Student: How can a binder cover a site that combines a greasy patch, acidic loops and an exposed strand edge? The target is a CbrC family protein from Streptomyces justiciae.

Target sequence: MSPELPVFRYHLDPIASGSVRESAETCACCDRATGWIYTASFYTAEDVSGRFCPWCIADGSAAGRFAGEFMDSYGLAGVSEEILHEVTRRTPGFHAWQDPHRLVHCDDAAAFIGEVGHGELAAHPEALDQLRQDLRIGGRHDAAQFEQFLTHLGEGATAMLFRCTVCGTHLAYADAS

Starting 73-residue minibinder: QNEDEDDFALLLMLFFLFVRQFERSKRSFKWRKFRGLKYNGGGNSDGEERFEEMEERHERFMEEFEEFLRRNQ

Modelled complex:
Amino acid sequence: MSPELPVFRYHLDPIASGSVRESAETCACCDRATGWIYTASFYTAEDVSGRFCPWCIADGSAAGRFAGEFMDSYGLAGVSEEILHEVTRRTPGFHAWQDPHRLVHCDDAAAFIGEVGHGELAAHPEALDQLRQDLRIGGRHDAAQFEQFLTHLGEGATAMLFRCTVCGTHLAYADAS
Amino acid sequence: QNEDEDDFALLLMLFFLFVRQFERSKRSFKWRKFRGLKYNGGGNSDGEERFEEMEERHERFMEEFEEFLRRNQ
């Protein structure tokens, strides 16, 4: 049976991605021990002592009460204000080595799936092709070199996998540790 | 295939990736700083301290990469 977590349009499975974990910690927003806590980034000018449960993320009360964002809006140019609001104030962020960012496709933010390695990424040839093109700056990556890079996913680089919320295609970017 | 050439190509790809991600992170950090927002991971963190840690890793990586290039001239 699935947990009782809220459904997030832009973050498909926050438990599987590690952004939300079981915890007895009291939510800093609603003051209840809901059983689940958000563990990634929150950006605010205010002092916040503690972390939030996923329900206070989903209904916007944590972002509203503490005037903060779970994902900064840099790089989300071209999406509507409604999409920006949902992504930054009502969607759990995710862990990354360098600052996480969201991919955009079909004029909408893409939904985050998770940090993945070569095996899972290989199930999505469209994401592999897009990643290969993204990494060809320098103009010299052949298939063997890209394949060698893929064997390092999980050791010095990783892939952040997304799905387009409009057309369903998969996208990824590589993050360096 | 020559193992040294394969290692060199891989390191160049990782270097390129790291620099691109770092430059993007710098722009995001400047954007948040312009807006007066700070990082609050786990409720207490100073975003400036996390950014400084990332800059130190970047500098260390650049030194290792330059040393690697010297060894492979």

Tutor: The binder lays its first helix across the patch and loops, and pairs a short strand with the edge. All structures and binding effects here are computational predictions, not measurements.

Student: Trial 1 is L14H+Y39H+N40Y. Binder Leu14 touches target Phe149, Tyr39 touches target Ser41 and Tyr43, and Asn40 pairs backbones with target Phe42.

Tutor: Predicted affinity increases, making this the parent sequence, the base for further swaps. Tyr40 keeps the pairing, packs against target Thr44, Asp47 and Val48, and hydrogen-bonds to the Glu46 and Val48 backbones. His39 bonds to target Ser41, and His14 meets target Gly156. Better strand anchoring may explain it, though no swap is isolated.

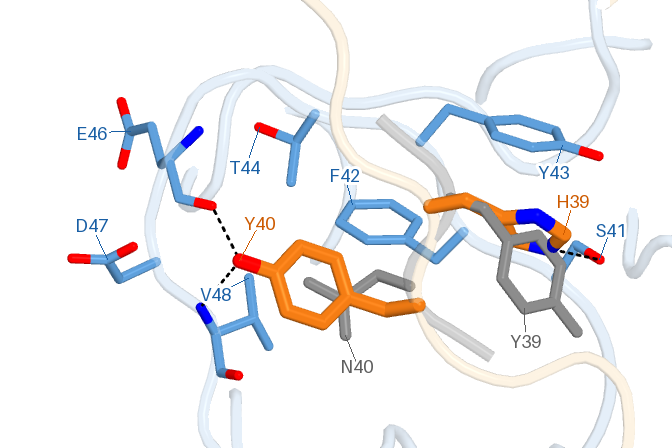
N40Y and Y39H beside target Ser41, Phe42 and Val48, with old side chains gray, new ones orange and the target blue. The close-ups each come from a single predicted structure, whose polar contacts are dashed; some don't hold up in repeat predictions, and the text doesn't count them.

Student: Trial 2 is L17H+R20V. Leu17 lies against target Leu135, Phe149, Ala174 and Ala176; Arg20 bonds to target Asp134's backbone.

Tutor: The pair is predicted to impair binding. His17 bonds to Ala174's backbone but leaves Phe149 and Ala176, and Val20 has no lasting partner. Histidine may be too polar for this patch.

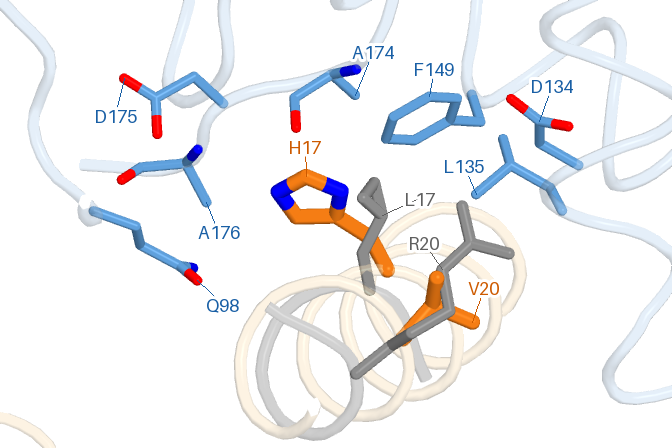
L17H and R20V near target Asp134, Phe149 and Ala174.

Student: Trial 3 is L12I+F18E+Y40W. Leu12 grazes target Ile137, Phe18 covers target Ala176 and Ser177, and Tyr40 holds the strand edge and adjoining loop.

Tutor: This is expected to be a weaker binder. Ile12 and Glu18 contact little, while Trp40 loses the bonds to target Glu46 and Val48. Lost packing and the missing tyrosine hydroxyl could both contribute.

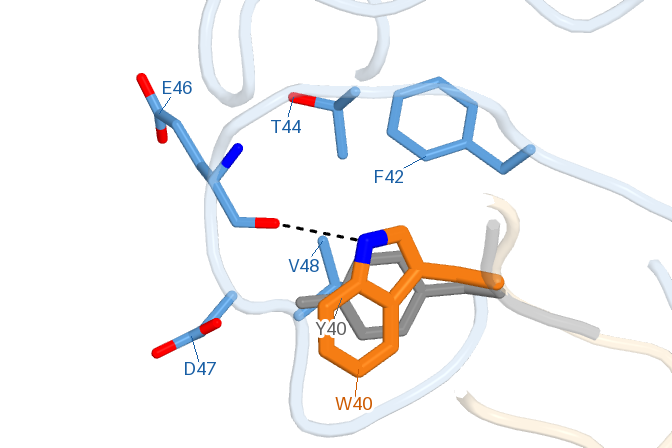
Y40W beside target Phe42, Glu46 and Val48.

Student: Trial 4 is D6K+F18Y+W31I. Asp6 skims target Gln148, Phe18 sits as before, and Trp31 contacts target Ser73 and Tyr74.

Tutor: Predicted affinity is about unchanged, so the parent sequence stays. Lys6 rests against Gln148, Tyr18 retains the ring's packing, and Ile31 disengages. Trp31's contacts seem dispensable, unless gains offset them.

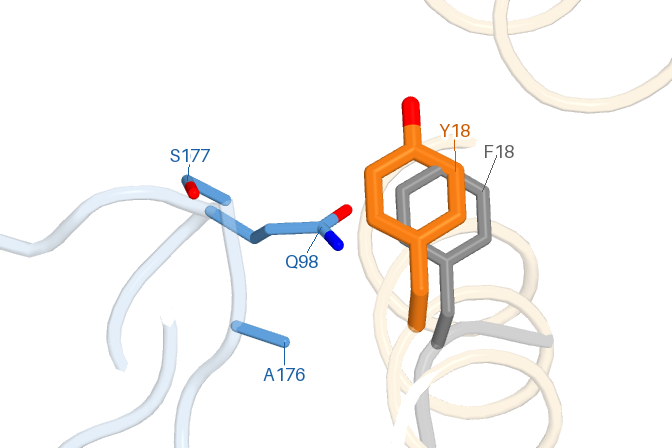
F18Y near target Gln98, Ala176 and Ser177.

Student: Trial 5 is F22G+S28I+R32I. Phe22's backbone bonds to target Gln98, Ser28 brushes the acidic loops, and Arg32 forms salt bridges with target Asp72 and Asp99.

Tutor: Predicted affinity decreases sharply. The binder cannot be placed reliably, so there are no contacts to interpret. Glycine may destabilize the helix.

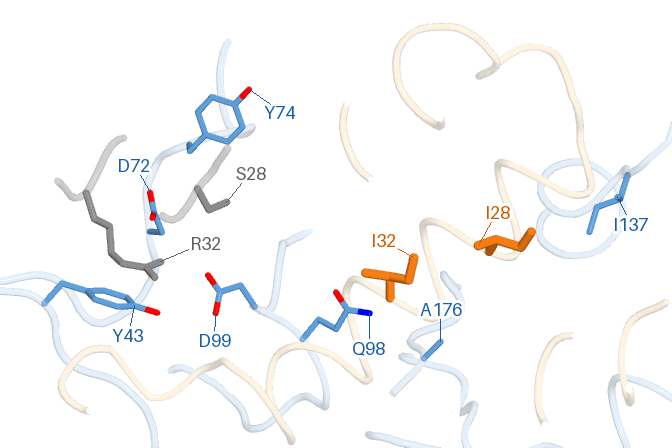
R32I and S28I overlaid on the parent's pose, near target Tyr43, Asp72 and Asp99.

Student: Trial 6 is L17V+S28L+G47L. Leu17 occupies the greasy patch, Ser28 hardly reaches the loops, and Gly47, in the second helix, has no steady partner.

Tutor: This is predicted to bind more tightly and becomes the parent sequence. Val17 stays on the patch, Leu28 covers target Asp72, Tyr74 and Asp99, and Leu47 reaches target Tyr43. Binder Arg24 gains a salt bridge to Asp72. Added nonpolar contact plausibly helps.

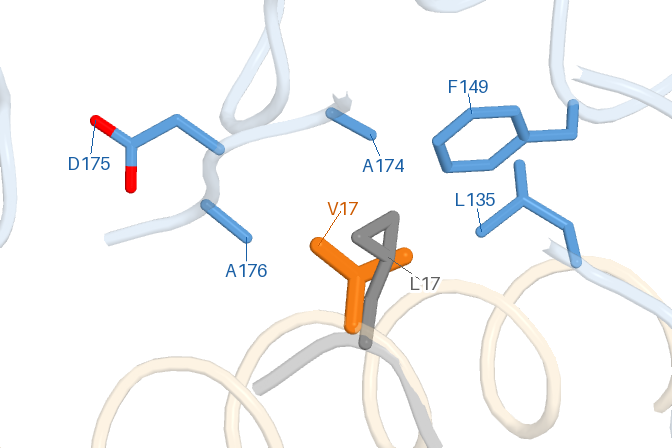
L17V among target Leu135, Phe149, Ala174 and Ala176.

Student: Trial 7 is R27G+R32A. Arg27 grazes target Tyr74; Arg32 engages target Tyr43, Asp72 and Asp99.

Tutor: The predicted effect is neutral, and neither swap is kept. Ala32 loses those contacts, while binder Leu28 and Trp31 reach Tyr43, perhaps compensating. Losing Arg32 therefore may not explain trial 5.

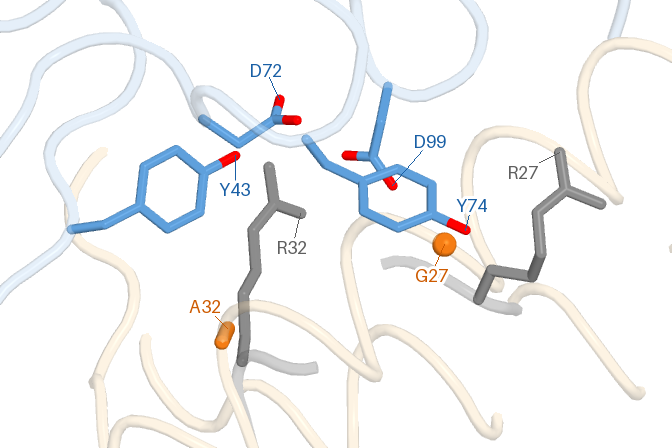
R32A and R27G near target Tyr43, Asp72, Tyr74 and Asp99.

Student: Trial 8 is R35K+K38R. Arg35 pairs with target Glu69, and Lys38 with target Asp47 and Thr44's backbone.

Tutor: Predicted affinity holds level, and the parent sequence stands. Arg38 preserves both interactions. Lys35 drops its salt bridge, which apparently matters little.

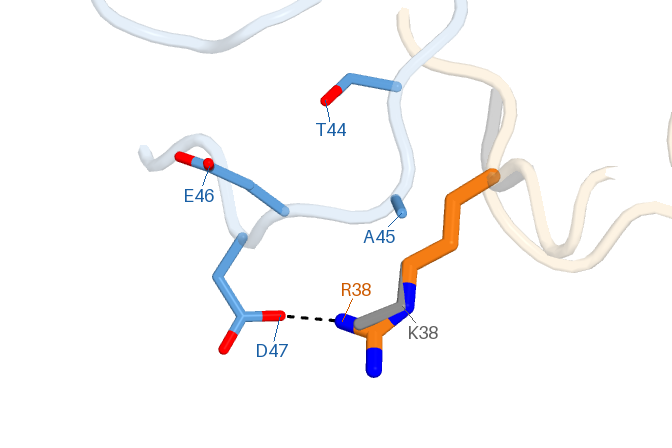
K38R beside target Thr44 and Asp47.

Student: Trial 9 is Y40H+L47I. Tyr40 bonds to the target's Glu46 and Val48 backbones; Leu47 touches target Tyr43.

Tutor: Binding is expected to be similar, so neither is adopted. His40 keeps the packing and the Glu46 bond, and Ile47 still meets Tyr43. Another polar ring seems an adequate substitute.

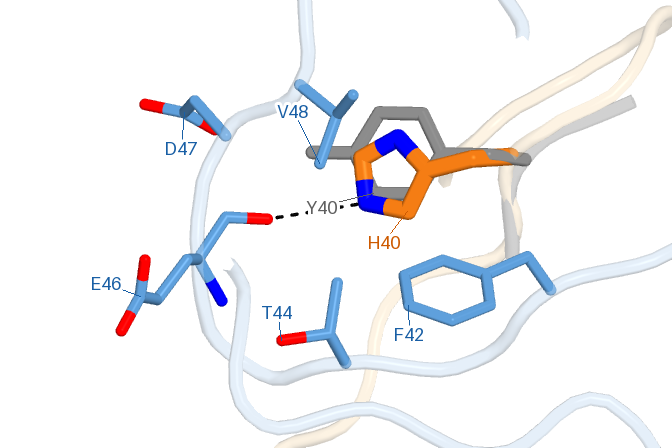
Y40H beside target Thr44, Glu46 and Val48.

Student: Trial 10 is F18Y+M54Q. Phe18 contacts target Gln98, Ala176 and Ser177; Met54, in the second helix, brushes target Gln98 and Asp99.

Tutor: Together they are predicted to improve binding, and both enter the parent sequence. Tyr18 keeps the same contacts, while Gln54 hydrogen-bonds to Gln98. An amide plausibly suits this polar loop, though its contribution is not isolated.

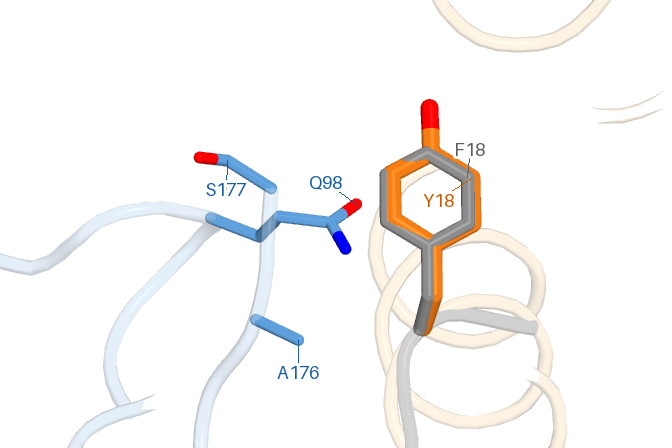
F18Y beside target Gln98, Ala176 and Ser177.

Student: Trial 11 is A9H+L10Q+V17K. Ala9 touches target Gln145, Leu10 touches target Gln148 and His152, and Val17 sits on the greasy patch.

Tutor: The predicted effect is strongly negative. The binder shifts, His9 and Gln10 leave those partners, and Lys17 bonds to target Asp134's backbone. Burying a charge in the patch is probably costly.

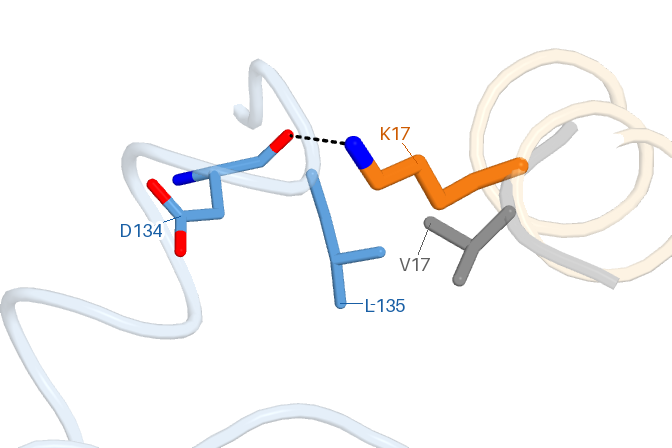
V17K near target Asp134 and Leu135, with the old binder overlaid on the new pose.

Student: Trial 12 is M13F+R35A+Q54M. Met13 lies against target Leu135 and Phe149, Arg35 pairs with target Glu69, and Gln54 bonds to target Gln98.

Tutor: It is predicted to bind more weakly. Phe13 leaves Leu135 and gains target His141, Gln145 and Phe146, but both polar links vanish. Losing Gln54's bond would fit trial 10, though the other swaps may contribute.

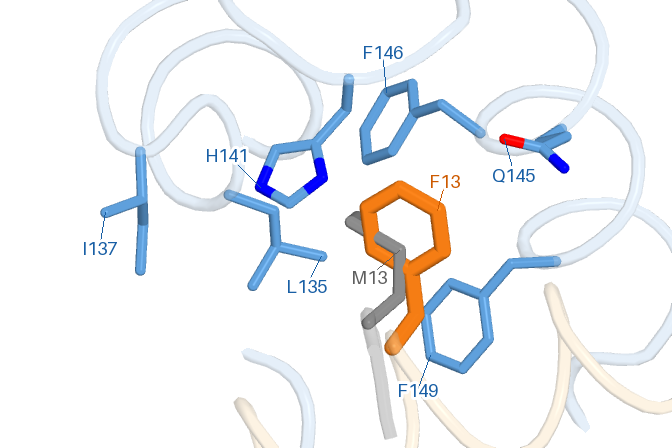
M13F among target Leu135, His141, Phe146 and Phe149.

Student: Trial 13 is Q21H+R35Y+Y40W. Gln21 touches target Gln98, Arg35 meets target Glu69, and Tyr40 holds the strand edge.

Tutor: This is expected to be a much weaker binder. His21 gains target Tyr173 and Ala174, but Tyr35 disengages, Trp40 loses target Thr44 and the Val48 bond, and binder Gln54 releases Gln98. These changes do not clearly explain so large a drop.

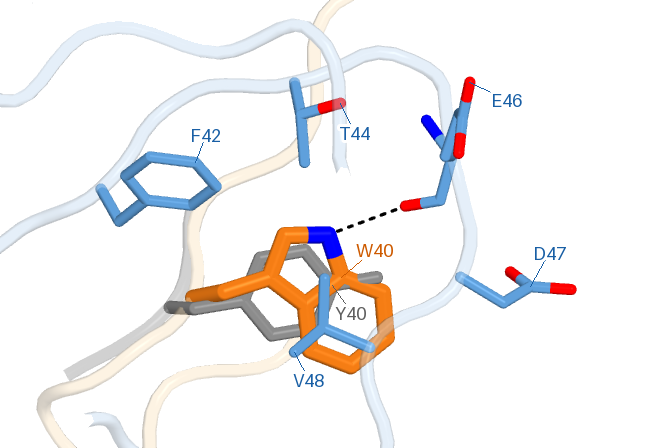
Y40W near target Thr44, Asp47 and Val48.

Student: Trial 14 is R24T+G36Y. Arg24 engages target Asp72, His101 and the Asp99 and Pro100 backbones; Gly36, in a binder loop, skims target Ala45.

Tutor: Predicted affinity decreases greatly, and no dependable placement emerges. Threonine lacks arginine's reach and charge, and tyrosine may strain the loop; either could be responsible.

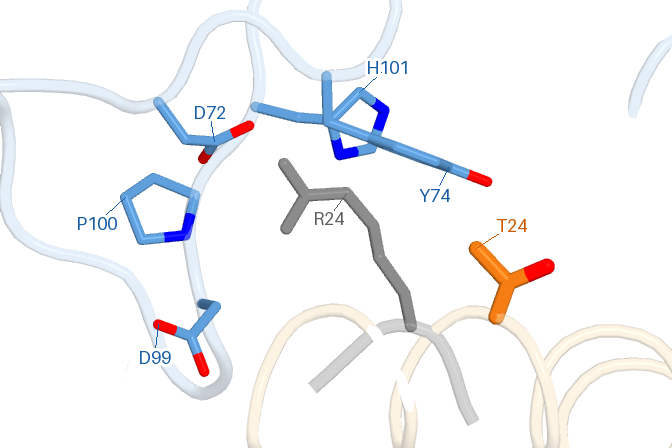
R24T overlaid on the parent's pose, near target Asp72, Asp99 and Pro100.

Student: Trial 15 is L10F+V17A+Y40D. Leu10 touches target Gln148 and His152, Val17 the greasy patch, and Tyr40 the loop around target Asp47.

Tutor: These are predicted to impair binding severely. Phe10 meets target Phe149 and His152, Ala17 scarcely reaches the patch, and Asp40 retains only backbone pairing. Alanine is probably too small, and aspartate may repel the acidic loop.

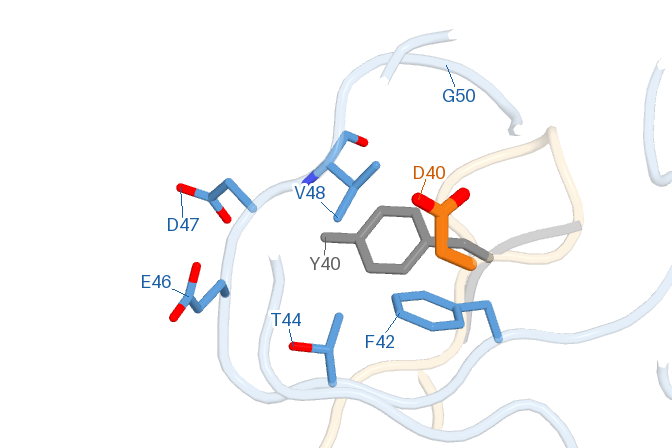
Y40D beside target Phe42, Glu46 and Asp47.

Student: Which design comes out best?

Tutor: The one from trial 10, carrying L14H+L17V+F18Y+S28L+Y39H+N40Y+G47L+M54Q. It is predicted to bind far more tightly than the start, with moderate confidence in its interface.

Final sequence: QNEDEDDFALLLMHFFVYVRQFERSKRLFKWRKFRGLKHYGGGNSDLEERFEEQEERHERFMEEFEEFLRRNQ

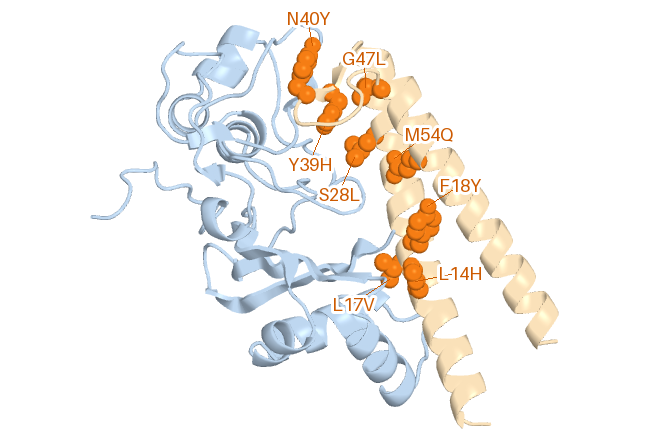
The final complex, with the target pale blue, the binder pale orange and changed side chains as orange spheres.

Student: What does this target want from a binder?

Tutor: The predictions favor medium-sized nonpolar side chains at binder positions 10, 13 and 17, around target Phe149, and a ring that can hydrogen-bond, tyrosine or histidine, at 40 on the paired strand. They also favor arginine at 24 and leucine at 28 against the acidic loops, leucine or isoleucine at 47 on target Tyr43, and glutamine at 54 by target Gln98. The salt bridges from 32 and 35 appear optional.

Because the swaps come in groups, the warnings are inferences: avoid polar or tiny residues at 17, acids at 18 or 40, tryptophan at 40, glycine at 22, a short side chain at 24 and bulk at 36.